Mutations in an antibody Fv designed against a peptidase inhibitor family I36 protein

The target is a peptidase inhibitor family I36 protein from Actinomycetes.

Target sequence: MPTAAASASECGGGLVCIFNEANFGGFLGSRGPGIGIMNVSRNANDKMSSWINNTGGHAAWYQHANGGGKCHTMTPFSNNNYVGWWSNDTLTSWRTNRGC

Starting Fv: VH: EVQLVQSGAEVKKPGSSVKVSCKASGGSFSSHGISWVRQAPGQGLEWMGVIVPVNDVTNYAQKFQGRVTITADESTSTAYMELSSLRSEDTAVYYCARLIHDQDTDEYNYYWGQGTLVTVSS VL: NFMLTQPHSVSESPGKTVTISCTRSSGSIDDFYVQWYQQRPGSAPTTVIYDDSKRPSGVPDRFSGSIDSSSNSASLTISGLKTEDEADYYCQSAGDDDAYIVFGGGTKLTVL

Folding the sequences together gives this model.
Amino acid sequence: MPTAAASASECGGGLVCIFNEANFGGFLGSRGPGIGIMNVSRNANDKMSSWINNTGGHAAWYQHANGGGKCHTMTPFSNNNYVGWWSNDTLTSWRTNRGC
Amino acid sequence: EVQLVQSGAEVKKPGSSVKVSCKASGGSFSSHGISWVRQAPGQGLEWMGVIVPVNDVTNYAQKFQGRVTITADESTSTAYMELSSLRSEDTAVYYCARLIHDQDTDEYNYYWGQGTLVTVSS
Amino acid sequence: NFMLTQPHSVSESPGKTVTISCTRSSGSIDDFYVQWYQQRPGSAPTTVIYDDSKRPSGVPDRFSGSIDSSSNSASLTISGLKTEDEADYYCQSAGDDDAYIVFGGGTKLTVL
Repeated sequence: MPTAAASASECGGGLVCIFNEANFGGFLGSRGPGIGIMNVSRNANDKMSSWINNTGGHAAWYQHANGGGKCHTMTPFSNNNYVGWWSNDTLTSWRTNRGC
Repeated sequence: EVQLVQSGAEVKKPGSSVKVSCKASGGSFSSHGISWVRQAPGQGLEWMGVIVPVNDVTNYAQKFQGRVTITADESTSTAYMELSSLRSEDTAVYYCARLIHDQDTDEYNYYWGQGTLVTVSS
Repeated sequence: NFMLTQPHSVSESPGKTVTISCTRSSGSIDDFYVQWYQQRPGSAPTTVIYDDSKRPSGVPDRFSGSIDSSSNSASLTISGLKTEDEADYYCQSAGDDDAYIVFGGGTKLTVL
């Protein structure tokens, strides 16, 4: 069982965060505002099930490396507790400051 | 349909506190942040802060840090903004606002409460 | 921390076109989306432009938004001005650290 409340607390203000489990369980990583698309680490690749955007800017995540594949927007100060069956465990790259 | 309904106008004395409520109806309460924006008479809009209800993370404008507290109660779908140590320059209309993004349709919907006038006078 | 600077007022005749500027003081205007809000007297603001240039449903296409990277500014353009467009207009953008959301000072549009 994921520890959603404890893991979600890792996502403080000014961060975009990705989680391995639905409902913000299993913190995978965070990123502050910045320019450009970055590939996630090998440990986080194809594992995301939920996300939190605690920034005032948009963010986006991508199915493939280097911004390839389907793009999903993360709007400011929002979250998604489950990215859906088709998108689950597919995140490979992401960006901050702008969405899709 | 989504609505933001705020509590009624208040008259306060300097040095006291005010707590304004913002009830959100429709949609998921915890998925999108609720922001607070104020507007002094004849002045522009001024962002005060935001709460993300899912983990109660708050972000405050530096000007209000230490005087503002934003909270949320998911059981009533209500956000609150409390401003302490009130001064006459805190007289303003206080708005709550919310951006909701529908991920299936890629639609962006902006919602504003009707505003709450807070008057600070002796 | 950054500021968004707008002209205090603009005026133009019905049927004409007006442009309201919004200049960012630090950081790049390109890094965060710009929103525009309309506020009539006694009313809450409403959104007329989001994500630099997109219109919410119900906003007429005579409202348009644009970005000028060279001047580090955004613009709201209203063509075919109507008397009902008389309002205050605010731009808004985002940043990081101490200034997550910033509004411009507002522009009073008078339609003569």

All structures and outcomes here are computed predictions rather than measurements, and real binding may differ.

The first variant is H:p.Ser31Ile, in CDR-H1 (H: and L: mark the antibody's heavy and light chains, unprefixed residues are the target's, and each chain is numbered sequentially). The serine's backbone hydrogen-bonds to Asn79. The mutation makes for a worse predicted binder than the starting design, which remains the reference, the best design so far. No reliable pose emerges, so the cause is uncertain, though a β-branched side chain may disturb the backbone pairing.

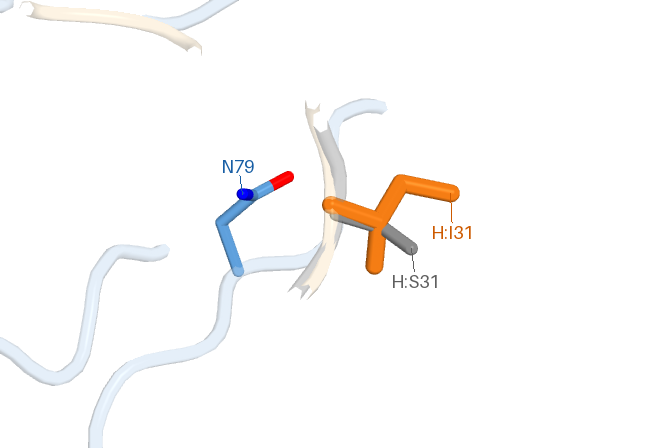
H:p.Ser31Ile beside target Asn79, with the old side chain gray, the new one orange and the target blue. These views use one predicted model apiece and draw its polar contacts as dashes; some don't hold up in repeat predictions, and the text doesn't count them.

In CDR-H3, H:p.Gln103Tyr replaces a glutamine that only grazes Trp51, Thr73 and Asn80. Per the model, it probably does not alter affinity, and it is set aside. The tyrosine lies against Trp51 and Asn80 and hydrogen-bonds to Thr75 and Ser78. Why these added contacts bring no gain is unclear.

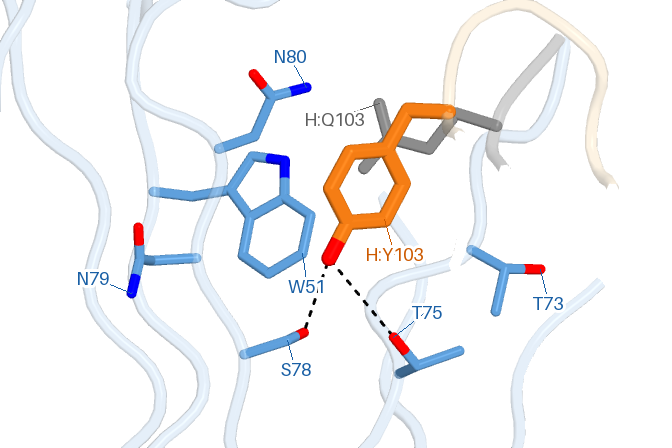
H:p.Gln103Tyr with target Trp51, Thr73, Thr75, Ser78 and Asn80.

H:p.Ser30Asn alters a CDR-H1 residue whose backbone bonds to Asn79. This variant is expected to bind about as strongly as the reference, which stands. The bond persists, and a main-chain contact plausibly depends little on which small polar side chain is present.

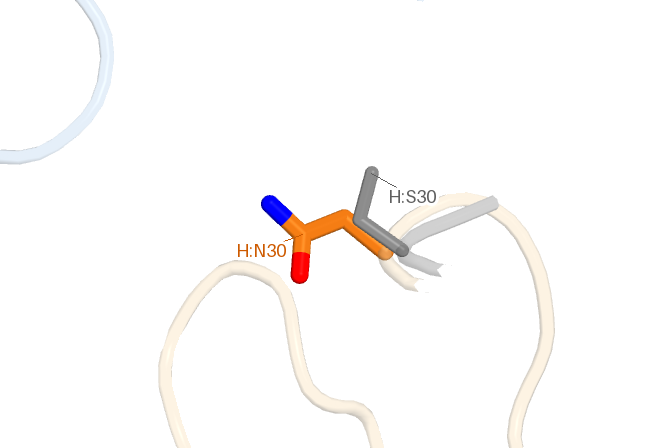
H:p.Ser30Asn, with no target residue near enough to draw.

H:p.Ser31Arg returns to the serine that pairs its backbone with Asn79. The prediction is a probable wash, and serine stays. Arginine preserves the pairing and adds a hydrogen bond to Asn80. Since a long side chain fits, isoleucine's difficulty seems to be branching or hydrophobicity rather than size.

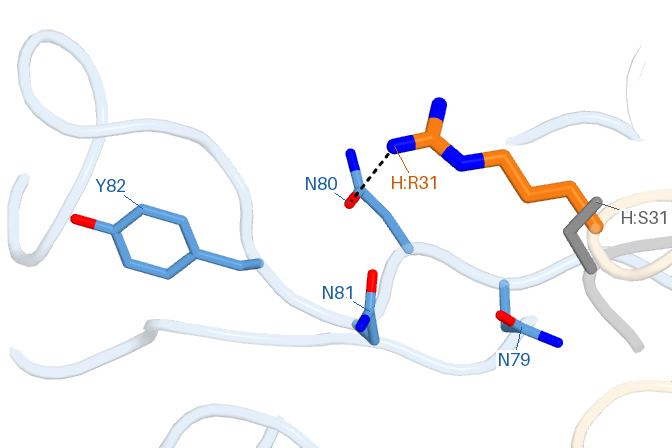
H:p.Ser31Arg with target Asn79, Asn80, Asn81 and Tyr82.

In CDR-L1, L:p.Asp30Gln removes the charge from a residue whose backbone bonds to Arg98. It makes for an essentially unchanged binder in the model and is not kept. Glutamine forms the same bond, suggesting that the charge contributes little here.

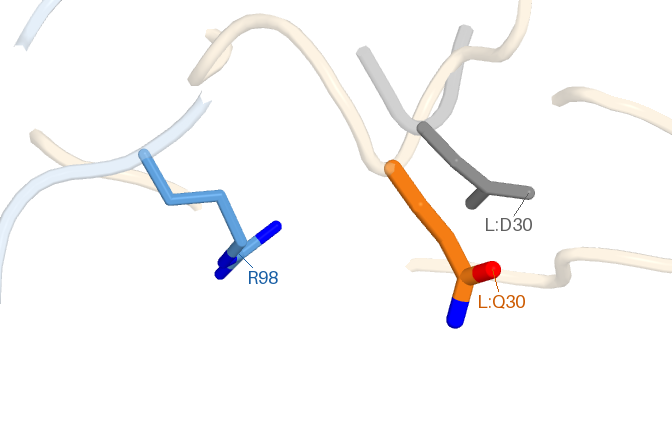
L:p.Asp30Gln beside target Arg98.

L:p.Asp51Leu, in CDR-L2, replaces an aspartate hydrogen-bonded to His58. Per the model, it probably boosts affinity, and the variant becomes the reference. Leucine rests against His58, which now bonds to H:Tyr108, while H:Trp47 and H:Asn59 gain contact with Phe77. The histidine ring may be better served by nonpolar cover on this side, which also avoids the cost of stripping water from a carboxylate.

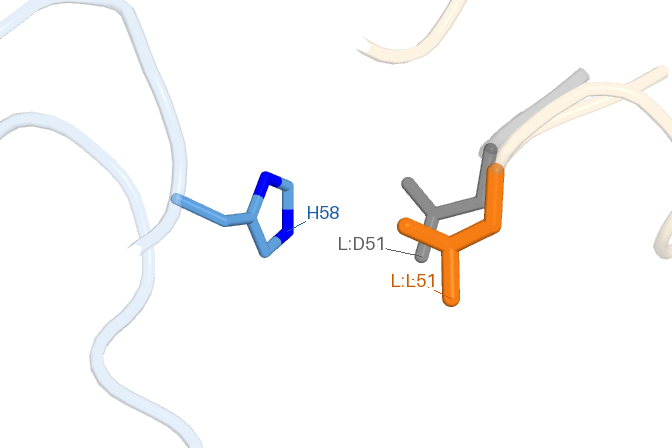
L:p.Asp51Leu beside target His58.

H:p.Asp56Gly removes a CDR-H2 side chain that has no lasting contact with the target. Predicted binding is about as strong as that of the reference, so aspartate stays. Glycine is equally unengaged, which probably explains the indifference.

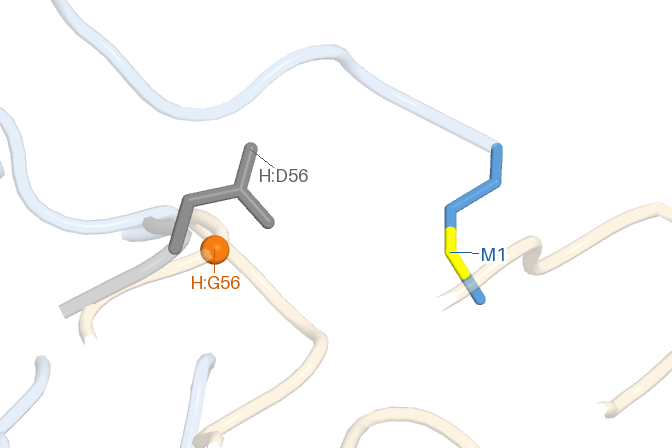
H:p.Asp56Gly near target Met1.

In CDR-L3, L:p.Ala94Tyr enlarges a residue that sits against Gly56. The computed result is a probable impairment, and alanine is retained. Tyrosine additionally reaches His58 and Pro76, but H:Tyr108 loses its hold on His58 and H:Trp47 leaves Phe77. The ring apparently crowds out more useful contacts than it supplies.

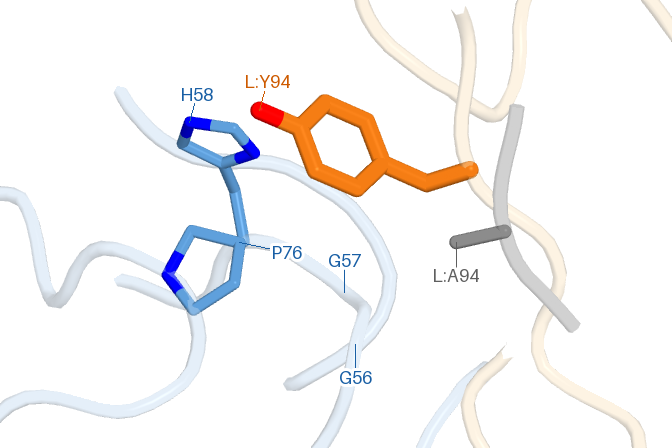
L:p.Ala94Tyr with target Gly56, Gly57, His58 and Pro76.

H:p.Tyr108Glu changes the CDR-H3 tyrosine that bonds to His58 and leans on both His58 and Thr75. Against the target, it makes for a better predicted binder and joins L:Leu51 in the reference. Glutamate hydrogen-bonds to both residues. Elsewhere, H:Leu99 settles onto Thr75 and Pro76 and L:Asp31 bonds to Asn97, although some packing on Phe77 and Asn97 is lost. A compact carboxylate probably suits this pair of polar side chains better than a bulky ring with one hydroxyl.

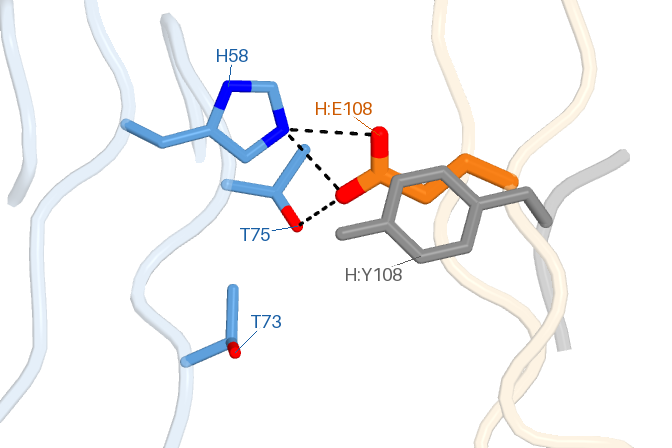
H:p.Tyr108Glu with target His58, Thr73 and Thr75.

In CDR-H2, H:p.Asn55Glu replaces an asparagine bonded to the backbone of Ala8 and Cys11. Per the model, it probably lowers affinity sharply, and it is dropped. Glutamate touches Ala8 and Ile52 but makes neither bond, and neighboring residues lose contacts with Asn79 and Gly12. A likely reason is that an amide can donate hydrogen bonds to backbone carbonyls, whereas a carboxylate cannot.

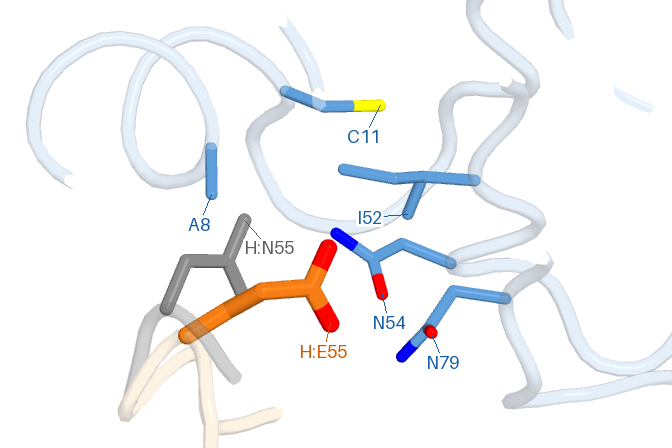
H:p.Asn55Glu with target Ala8, Cys11, Ile52, Asn54 and Asn79.

H:p.His32Val shrinks a CDR-H1 residue that lies against Ser78. The variant is modelled to bind about as strongly as the reference and is not adopted. Valine merely brushes Phe77 and Ser78, and H:Glu108 loses touch with Thr75. The histidine's packing seems dispensable, and the Thr75 bond may not be the whole source of the glutamate's benefit.

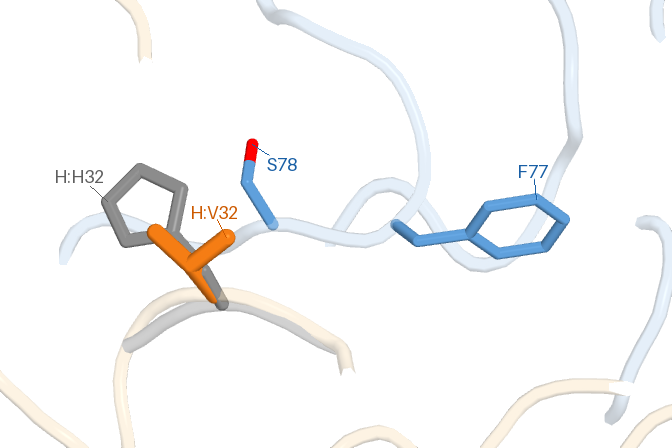
H:p.His32Val with target Phe77 and Ser78.

H:p.Val50Ala trims a CDR-H2 side chain in contact with Phe77. The model indicates a probable impairment, so valine stays. Alanine still meets Phe77 but presumably covers less of the ring. New bonds from H:Asn59 to the backbone of Gly14 and Asn54 evidently do not compensate, and L:Asp31 parts from Asn97.

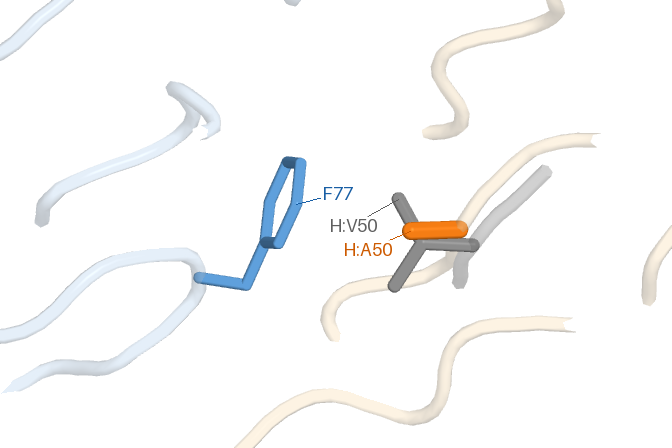
H:p.Val50Ala beside target Phe77.

In CDR-L1, L:p.Tyr33Trp replaces a tyrosine that lies against His58 and Arg98 and bonds to the Gly99 backbone. It makes for a worse predicted binder and is discarded. Tryptophan keeps the packing but loses the bond, suggesting that a larger ring cannot stand in for a well-placed polar group.

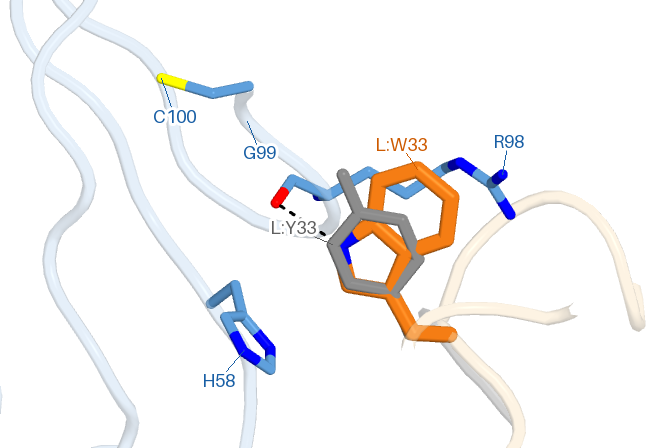
L:p.Tyr33Trp with target His58, Arg98, Gly99 and Cys100.

L:p.Asp96Leu alters a CDR-L3 residue that only skims Pro33. Modelled affinity probably does not change, and the reference stands. Leucine has only glancing contact with Pro33 and Gly34, so it likely buries too little surface to help.

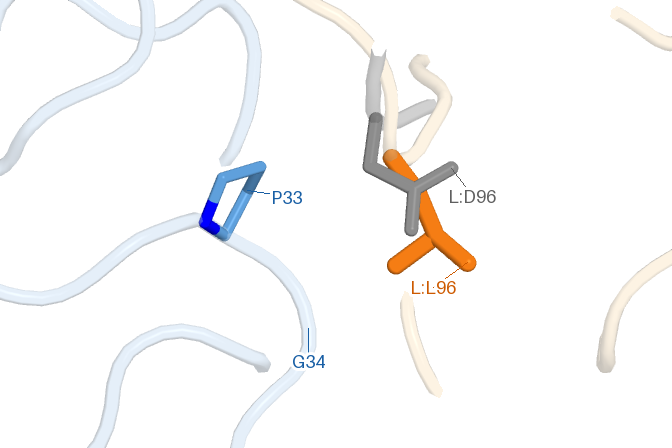
L:p.Asp96Leu with target Pro33 and Gly34.

L:p.Phe32Ser removes a CDR-L1 ring that covers Pro33, Gly34 and Gly57. This variant is expected to bind far more weakly than the reference and is rejected. Serine finds no stable contact, L:Asp31 separates from Asn97, and H:Ser31 loses a bond to Asn79. Proline and glycines offer a shallow surface that probably needs a broad side chain lying across it.

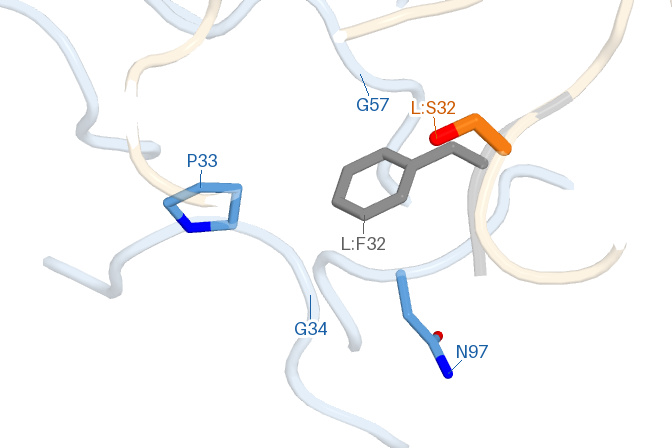
L:p.Phe32Ser with target Pro33, Gly34, Gly57 and Asn97.

L:p.Tyr33Asp revisits the tyrosine that contacts His58, Arg98 and Gly99. The prediction is a probable wash, and tyrosine stays. Aspartate gives up His58 but forms a salt bridge with Arg98 and, unlike tryptophan, keeps the Gly99 bond. Suitable polar contacts thus appear able to offset the loss of the ring.

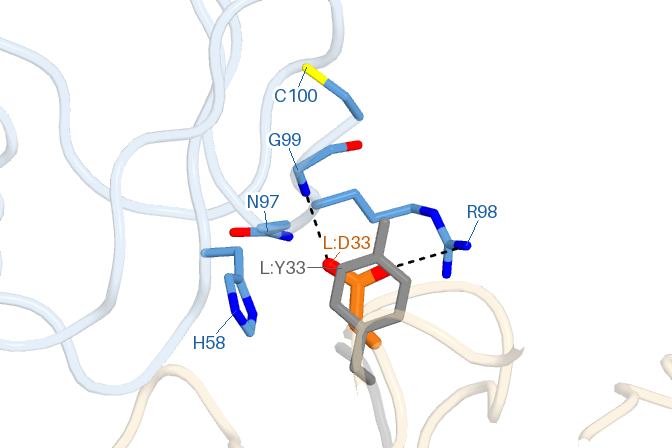
L:p.Tyr33Asp with target His58, Asn97, Arg98, Gly99 and Cys100.

In CDR-H2, H:p.Val52Asn replaces a valine that rests on Phe77. Per the model, it probably boosts affinity, and it enters the reference. Asparagine trades that contact for a hydrogen bond to target Asn54, while H:Val54 gains contact with Ile52. With H:Val50 still covering Phe77, this position is plausibly better spent on a polar partner.

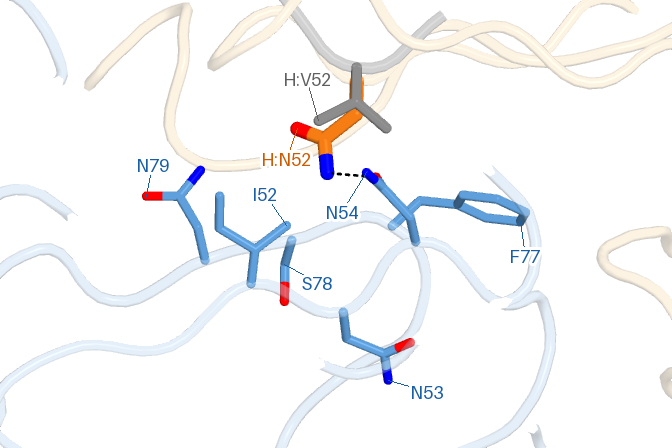
H:p.Val52Asn with target Ile52, Asn54, Phe77 and their neighbors.

The best design overall is H:p.Val52Asn + H:p.Tyr108Glu + L:p.Asp51Leu. It is predicted to be a far better binder than the starting Fv, and its interface is modelled with confidence.

Final Fv: VH: EVQLVQSGAEVKKPGSSVKVSCKASGGSFSSHGISWVRQAPGQGLEWMGVINPVNDVTNYAQKFQGRVTITADESTSTAYMELSSLRSEDTAVYYCARLIHDQDTDEENYYWGQGTLVTVSS VL: NFMLTQPHSVSESPGKTVTISCTRSSGSIDDFYVQWYQQRPGSAPTTVIYLDSKRPSGVPDRFSGSIDSSSNSASLTISGLKTEDEADYYCQSAGDDDAYIVFGGGTKLTVL

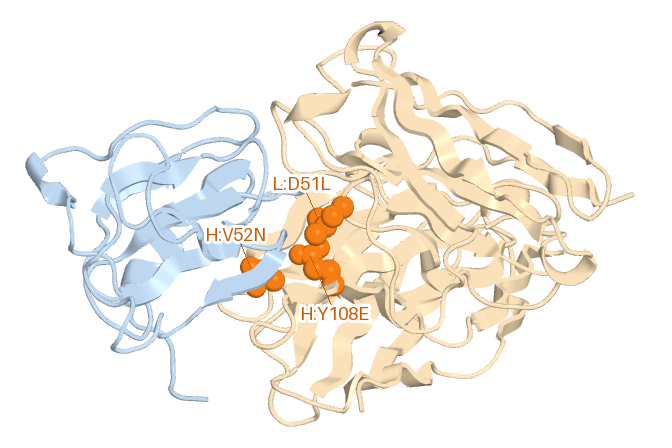
The final complex, with the target pale blue, the Fv pale orange and the side chains that differ from the start as orange spheres.

The predictions favor a binder that meets target His58 with both a nonpolar side chain, L:Leu51, and a compact hydrogen-bond acceptor, H:Glu108. In CDR-H2 they favor neutral amides, H:Asn52 for target Asn54 and H:Asn55 for the backbone of Ala8 and Cys11, with H:Val50 supplying hydrophobic bulk against Phe77. CDR-L1 does best with the ring of L:Phe32 over the proline and glycine patch, and with a side chain at light-chain position 33 that can bond to Gly99. CDR-H1 holds Phe77 and Asn79 through its backbone and tolerates several side chains, though not isoleucine in place of H:Ser31.

The changes most to avoid are glutamate in place of H:Asn55 and serine in place of L:Phe32, followed by a large ring at L:Ala94, tryptophan at L:Tyr33 and a smaller side chain at H:Val50. The mutations tried at the loosely engaged H:Asp56, H:Gln103 and L:Asp96 bring no predicted gain, even where they add contacts.